User: A glutamate at the end of a helix, beside a loop of phenylalanine, proline and leucine, marks this site on bacterial 7,8-dihydroneopterin aldolase. The binder is a nanobody, numbered sequentially along its chain.

Target: MEAKLKLENIEIYAYHGCLEHERKVGNRFRVDFECVYPALSAATSDNLQDALDYSQIYALITREMAQSSNLLENVTYRILNAVRNEFPLITNASVTVAKYNPPLGGQVFASSITMSF

Starting nanobody: DVQLVESGGGLVQPGGSLRLSCAASGRTSSTYTMGWFRQAPGKEREFVVAIYWNGRTYDAVSLEGRFTISRDNAKNTVYLQINSLRPEDTAVYYCASGSGGRSITRPRPSGFDYWGQGTLVTVSS

Backbone model:
Amino acid sequence: MEAKLKLENIEIYAYHGCLEHERKVGNRFRVDFECVYPALSAATSDNLQDALDYSQIYALITREMAQSSNLLENVTYRILNAVRNEFPLITNASVTVAKYNPPLGGQVFASSITMSF
Amino acid sequence: DVQLVESGGGLVQPGGSLRLSCAASGRTSSTYTMGWFRQAPGKEREFVVAIYWNGRTYDAVSLEGRFTISRDNAKNTVYLQINSLRPEDTAVYYCASGSGGRSITRPRPSGFDYWGQGTLVTVSS
């Protein structure tokens, strides 16, 4: 029996970007995460040790977002890879990292990258 | 009483292959995570490969793909196939059986309650 876990609309201030002022001043970012994992053991045992602990996933996301990257692809990949390495039984996962008000010279709400496995 | 007995260690030449066995008694190994660890002289015990309770495998040394775990349920035995042996693979290899929980996290020594006494693998240079 598989379950889907989601962490939605994680708001983080971070310093990703290719421009020097982006890396110095920072910007607001949103992270969305979802994955599929085997949940039957946790569902029947009601034991946290059998569950996918989403607080650990949140910690991985905040850790990677704290490390400045030039590209959204880089930080998005690092999050996805960290989750895969810590939870080998996750069968599918998707991470979206969005930068609000990207410096494009126009009015753009966000630019975002979604990566999956 | 759970007991794990490793066998199949020995002296091999670089580039060779070896298959280690871990015979389990006192529990049905197919319902637990089973793992292989190794400890080289003067080093800490390190994770090699595991097979989870649901049959999926995870290998920490998989950057090179040389270590493969398998399970024979009829014999209640777990195997470690080691290919393309190198001198740095020289170590005592331990079989381990997981705690009663069905964790989905990567295998760590703290997740295993029962350990064999180990079998020595020596790769001559």

How do they meet?

Reply: All structures and binding changes here are computed, not measured. The nanobody's CDR2 rests on the target's Pro88 and Leu89. Its CDR3 reaches that glutamate, Glu86, and a hydrophobic patch formed by the target's Tyr37, Leu52 and Phe87.

User: Each candidate mutates the template, the best nanobody so far. What is the net effect of p.Tyr52Phe with p.Ser103Asp?

Reply: A large predicted loss, with no reliable pose. Tyr52, in CDR2, lies against the target's Leu89, and phenylalanine removes its hydroxyl. Ser103, in CDR3, grazes the target's Asp50, which might repel an aspartate. Either mutation could be responsible.

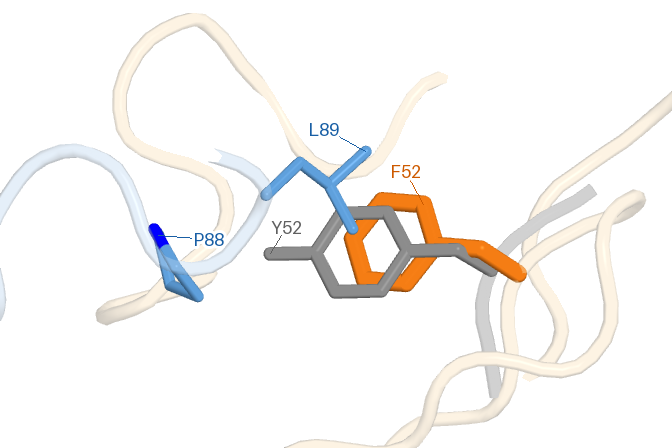
p.Tyr52Phe overlaid on the template's pose near Pro88 and Leu89, with the old side chain gray, the new orange and target residues blue. The close-ups each come from a single predicted structure, whose polar contacts are dashed; the discussion ignores those that don't recur across predictions.

User: Does p.Tyr58Asp with p.Ile104Asn improve, impair or maintain binding?

Reply: It likely impairs it severely, and placement becomes uncertain. Tyr58 covers the target's Pro88, while Ile104 sits against its Tyr37, Leu52 and Leu89. Small polar side chains probably suit neither greasy surface.

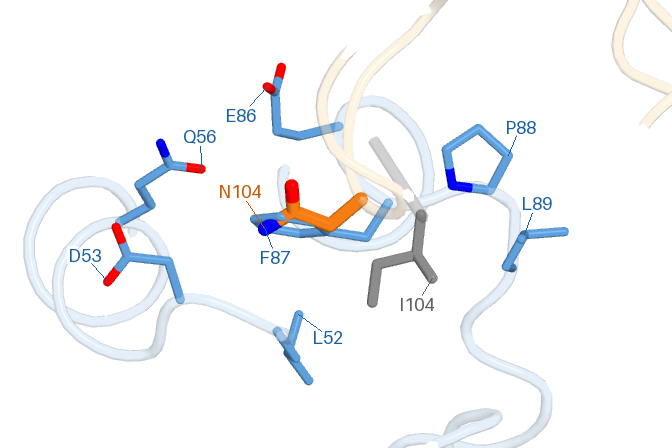
p.Ile104Asn overlaid on the template's pose near the target's Leu52, Phe87 and Leu89.

User: Does p.Tyr58Asn with p.Arg106Gly bring stronger binding?

Reply: No, predicted binding weakens greatly, without a dependable pose. Arg106 meets the target's Glu86 through a salt bridge and a backbone hydrogen bond, and leans on Pro88. Glycine offers neither charge nor bulk, and Tyr58's ring goes too.

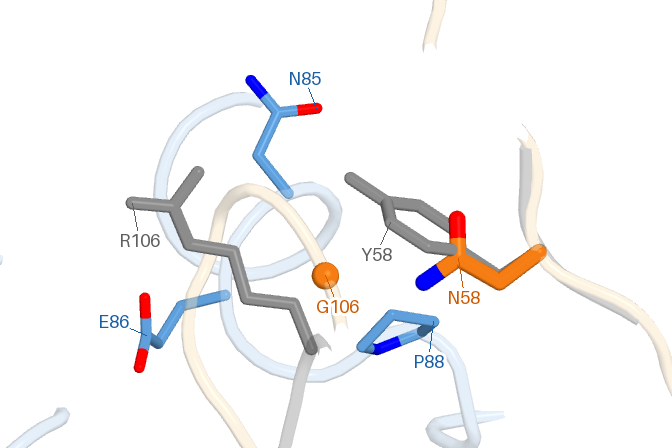
p.Arg106Gly and p.Tyr58Asn overlaid on the template's pose near the target's Glu86 and Pro88.

User: Does the p.Arg102Lys, p.Thr105Asn candidate lose affinity?

Reply: No, it gains predicted affinity and becomes the template. Lys102 keeps arginine's contacts with the target's Ser41 and Asp50. Asn105 still rests on the target's Phe87, and adds hydrogen bonds to Gln56 and Glu86. Its amide plausibly explains the gain, though neither mutation appears alone.

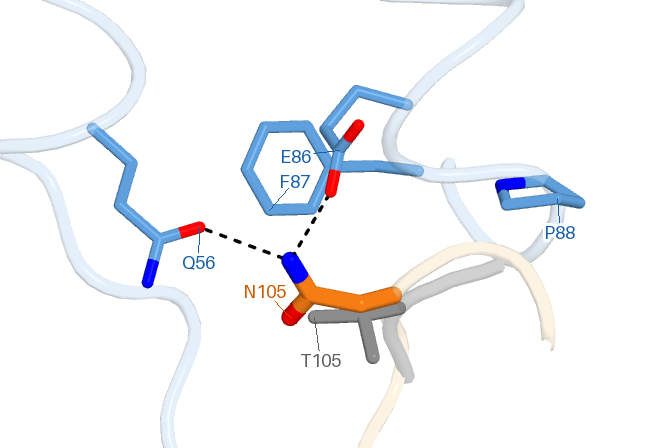
p.Thr105Asn beside the target's Gln56, Glu86 and Phe87.

User: Is binding preserved with p.Ser103Thr and p.Arg106Tyr?

Reply: No, it is predicted to fall sharply, and the pose is unresolved. Tyrosine offers bulk but cannot replace Arg106's salt bridge to the target's Glu86. Threonine adds a branch where Ser103 only brushes the target's Gln49 and Leu89, which may also matter.

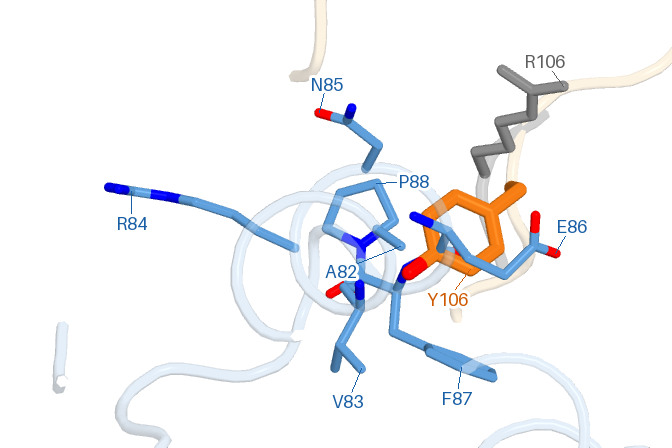
p.Arg106Tyr overlaid on the template's pose near the target's Asn85, Glu86 and Pro88.

User: What is the net effect of p.Arg106Leu with p.Arg108Leu?

Reply: A heavy predicted loss, with no trustworthy pose. Both arginines pair with the target's Glu86, so two leucines would presumably leave that carboxylate without its positive partners.

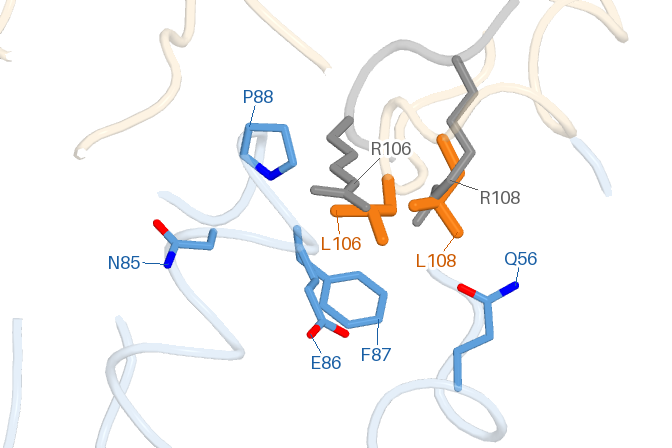
p.Arg106Leu and p.Arg108Leu near the target's Gln56, Glu86 and Pro88.

User: How do you expect p.Tyr58Asp with p.Arg106Pro to affect binding?

Reply: It likely impairs it badly, leaving the placement in doubt. Proline lacks Arg106's charge and has no backbone NH to donate to the target's Glu86. Aspartate also removes the ring that covers the target's Pro88.

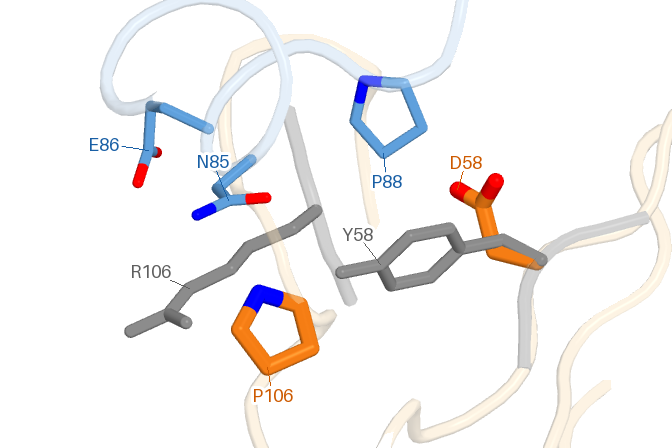
p.Arg106Pro and p.Tyr58Asp overlaid on the template's pose near the target's Glu86 and Pro88.

User: Is binding stronger with p.Tyr58Trp and p.Arg106Asn?

Reply: No, it is predicted to be far weaker, with no convincing pose. Tryptophan keeps a ring for the target's Pro88, though a larger one, while asparagine cannot form a salt bridge with Glu86. The candidates replacing Arg106 all fare poorly, which suggests its charge matters, but each carries a second mutation.

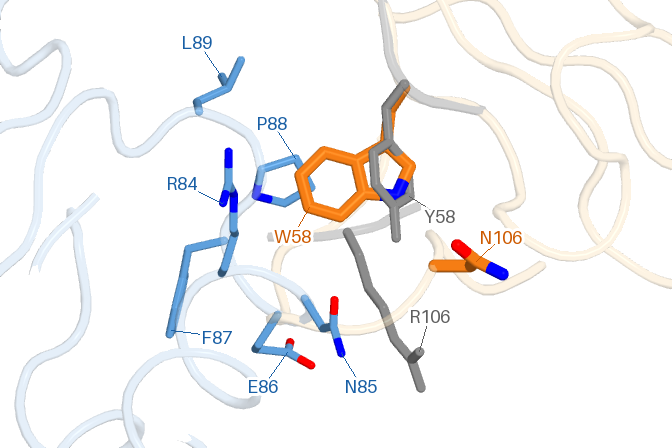
p.Arg106Asn and p.Tyr58Trp overlaid on the template's pose near the target's Glu86, Pro88 and Leu89.

User: Does p.Tyr52Leu with p.Ser103Met cost affinity?

Reply: Yes, much predicted affinity is lost, and no firm pose emerges. In this template, Tyr52 touches the target's Pro88 and Leu89. Leucine may cover them less well, or methionine may crowd the space that Ser103 occupies.

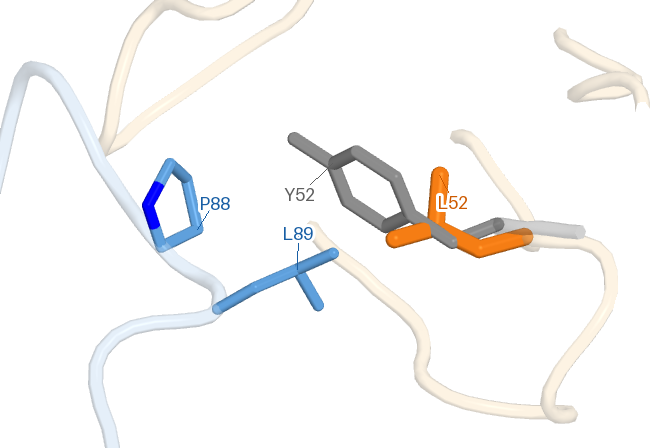
p.Tyr52Leu overlaid on the template's pose near the target's Pro88 and Leu89.

User: Is binding preserved with p.Met34Val and p.Ile104Tyr?

Reply: Preserved and greatly improved in the prediction, so this becomes the template. Tyr104 keeps isoleucine's contacts with the target's Tyr37, Leu52 and Leu89, gives up Phe87, and gains Pro38 and Ala51. It also hydrogen-bonds to Pro38's backbone. Nearby, Lys102 leaves the target's Ser41 and gains a backbone hydrogen bond with Gln49.

A ring that fills the patch and anchors its polar tip is the likely explanation. Position 34, in CDR1, makes no lasting target contact before or after, although an indirect effect is possible.

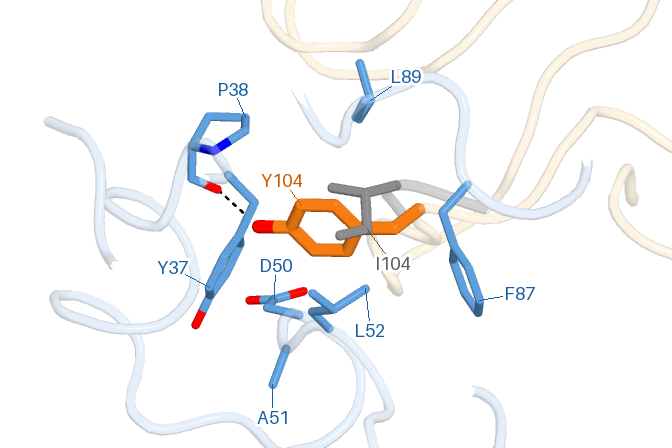
p.Ile104Tyr among the target's Tyr37, Pro38, Ala51, Leu52 and Leu89.

User: What is the net effect of p.Trp53Val with p.Asn105His?

Reply: A steep predicted loss, with an uncertain pose. Valine offers the target's Leu89 much less surface than Trp53 does, and histidine may not reproduce Asn105's hydrogen bonds to the target's Gln56 and Glu86.

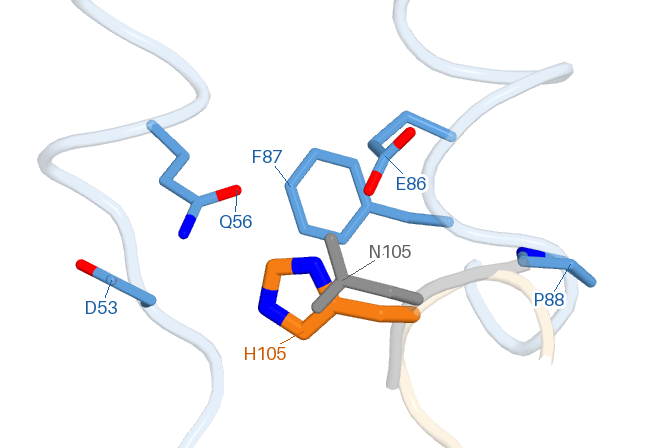
p.Asn105His near the target's Gln56, Glu86 and Phe87.

User: Would p.Gly101Ile with p.Tyr104Leu help binding, harm it or leave it unchanged?

Reply: It likely harms it greatly, and the nanobody cannot be placed reliably. Leucine lacks Tyr104's ring and its hydroxyl for the target's Pro38. Gly101 skims the target's Gln49 and Asp50, where isoleucine could crowd or stiffen CDR3.

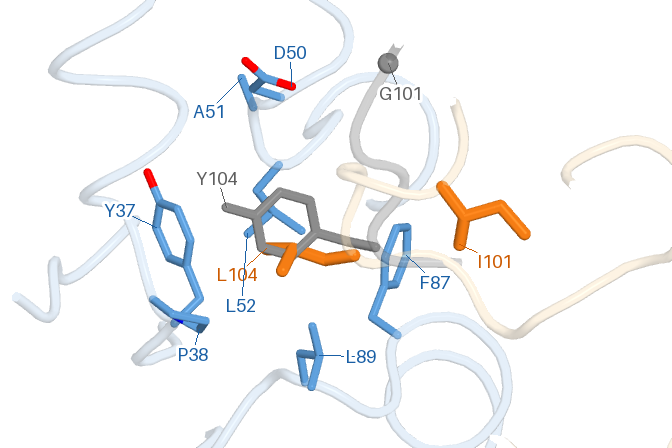
p.Tyr104Leu and p.Gly101Ile near the target's Tyr37, Pro38, Asp50 and Leu52.

User: Does p.Lys102Arg with p.Arg108Ser strengthen binding?

Reply: No, modelled binding weakens markedly. Arg102 forms a salt bridge with the target's Asp50 but loses Lys102's backbone hydrogen bonds to Gln49 and Asp50. Ser108 makes no stable contact, so one salt bridge to the target's Glu86 disappears. The new charge pair apparently cannot offset these losses.

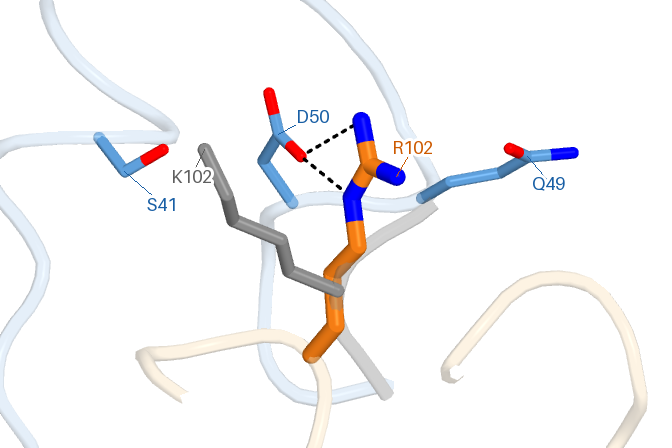
p.Lys102Arg beside the target's Ser41, Gln49 and Asp50.

User: Is affinity lost with p.Tyr58Phe and p.Tyr104Phe?

Reply: Yes, predicted affinity drops, and the template stays. Phe58 still covers the target's Pro88, and Phe104 keeps all of tyrosine's packing partners. However, the hydrogen bond to the target's Pro38 disappears, as does Lys102's packing against Asp50. That points to Tyr104's hydroxyl, without clearing p.Tyr58Phe.

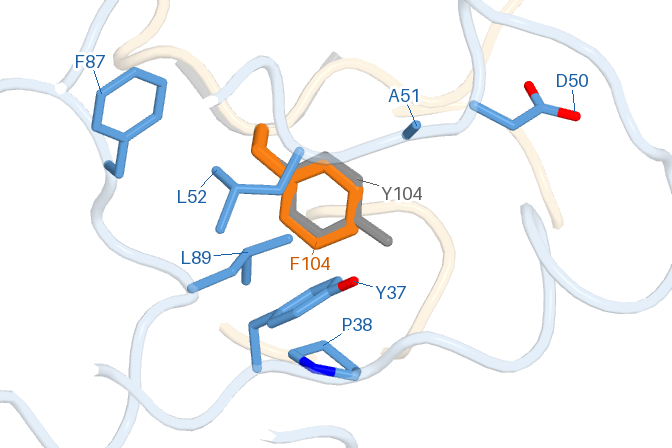
p.Tyr104Phe among the target's Tyr37, Pro38, Ala51 and Leu52.

User: Does binding hold up with p.Tyr104Phe and p.Asn105Phe?

Reply: No, it is much reduced in the prediction. Phe104 loses the target's Pro38 altogether. Phe105 lies against the target's Gln56, Glu86 and Phe87 without asparagine's hydrogen bonds, and Lys102 lets go of Gln49 and Asp50. Tyr52 gains contact with the target's Pro88, and Gly101 a backbone bond with Gln49, but these seem too little to compensate.

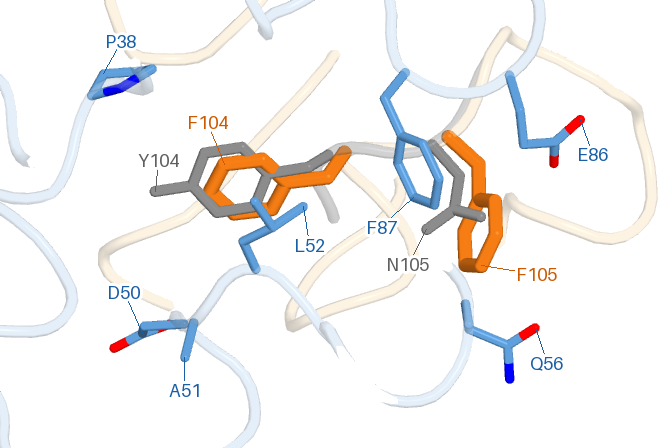
p.Tyr104Phe and p.Asn105Phe near the target's Pro38, Gln56, Glu86 and Phe87.

User: Which design is best overall?

Reply: The one carrying p.Met34Val, p.Arg102Lys, p.Ile104Tyr and p.Thr105Asn. It has a confidently modelled interface and far better predicted binding than the start.

Its sequence: DVQLVESGGGLVQPGGSLRLSCAASGRTSSTYTVGWFRQAPGKEREFVVAIYWNGRTYDAVSLEGRFTISRDNAKNTVYLQINSLRPEDTAVYYCASGSGGKSYNRPRPSGFDYWGQGTLVTVSS

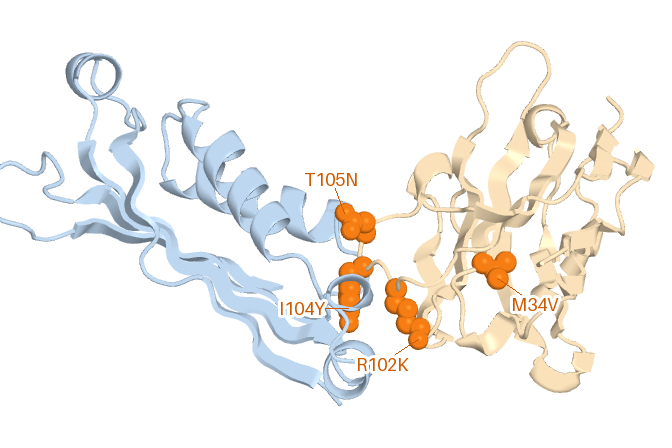
The final complex, with the target pale blue, the nanobody pale orange and side chains that differ from the start as orange spheres.

User: What does this target want from a binder?

Reply: The predictions favor a tyrosine at binder position 104, filling the target's hydrophobic patch and bonding to Pro38's backbone. Around the target's Glu86, they favor arginines at 106 and 108, plus an asparagine at 105 that also reaches Gln56. Lys102 holds the target's Gln49 and Asp50 through backbone bonds, while Tyr52, Trp53, Arg56 and Tyr58 cover the target's Pro88–Leu89 loop.

Because the mutations come in pairs, individual roles remain inferred. Still, the predictions argue against removing the positive charges near Glu86, shrinking the CDR2 aromatics, enlarging Gly101 or Ser103, and trading the hydrogen bonds at 104 and 105 for hydrophobic bulk alone.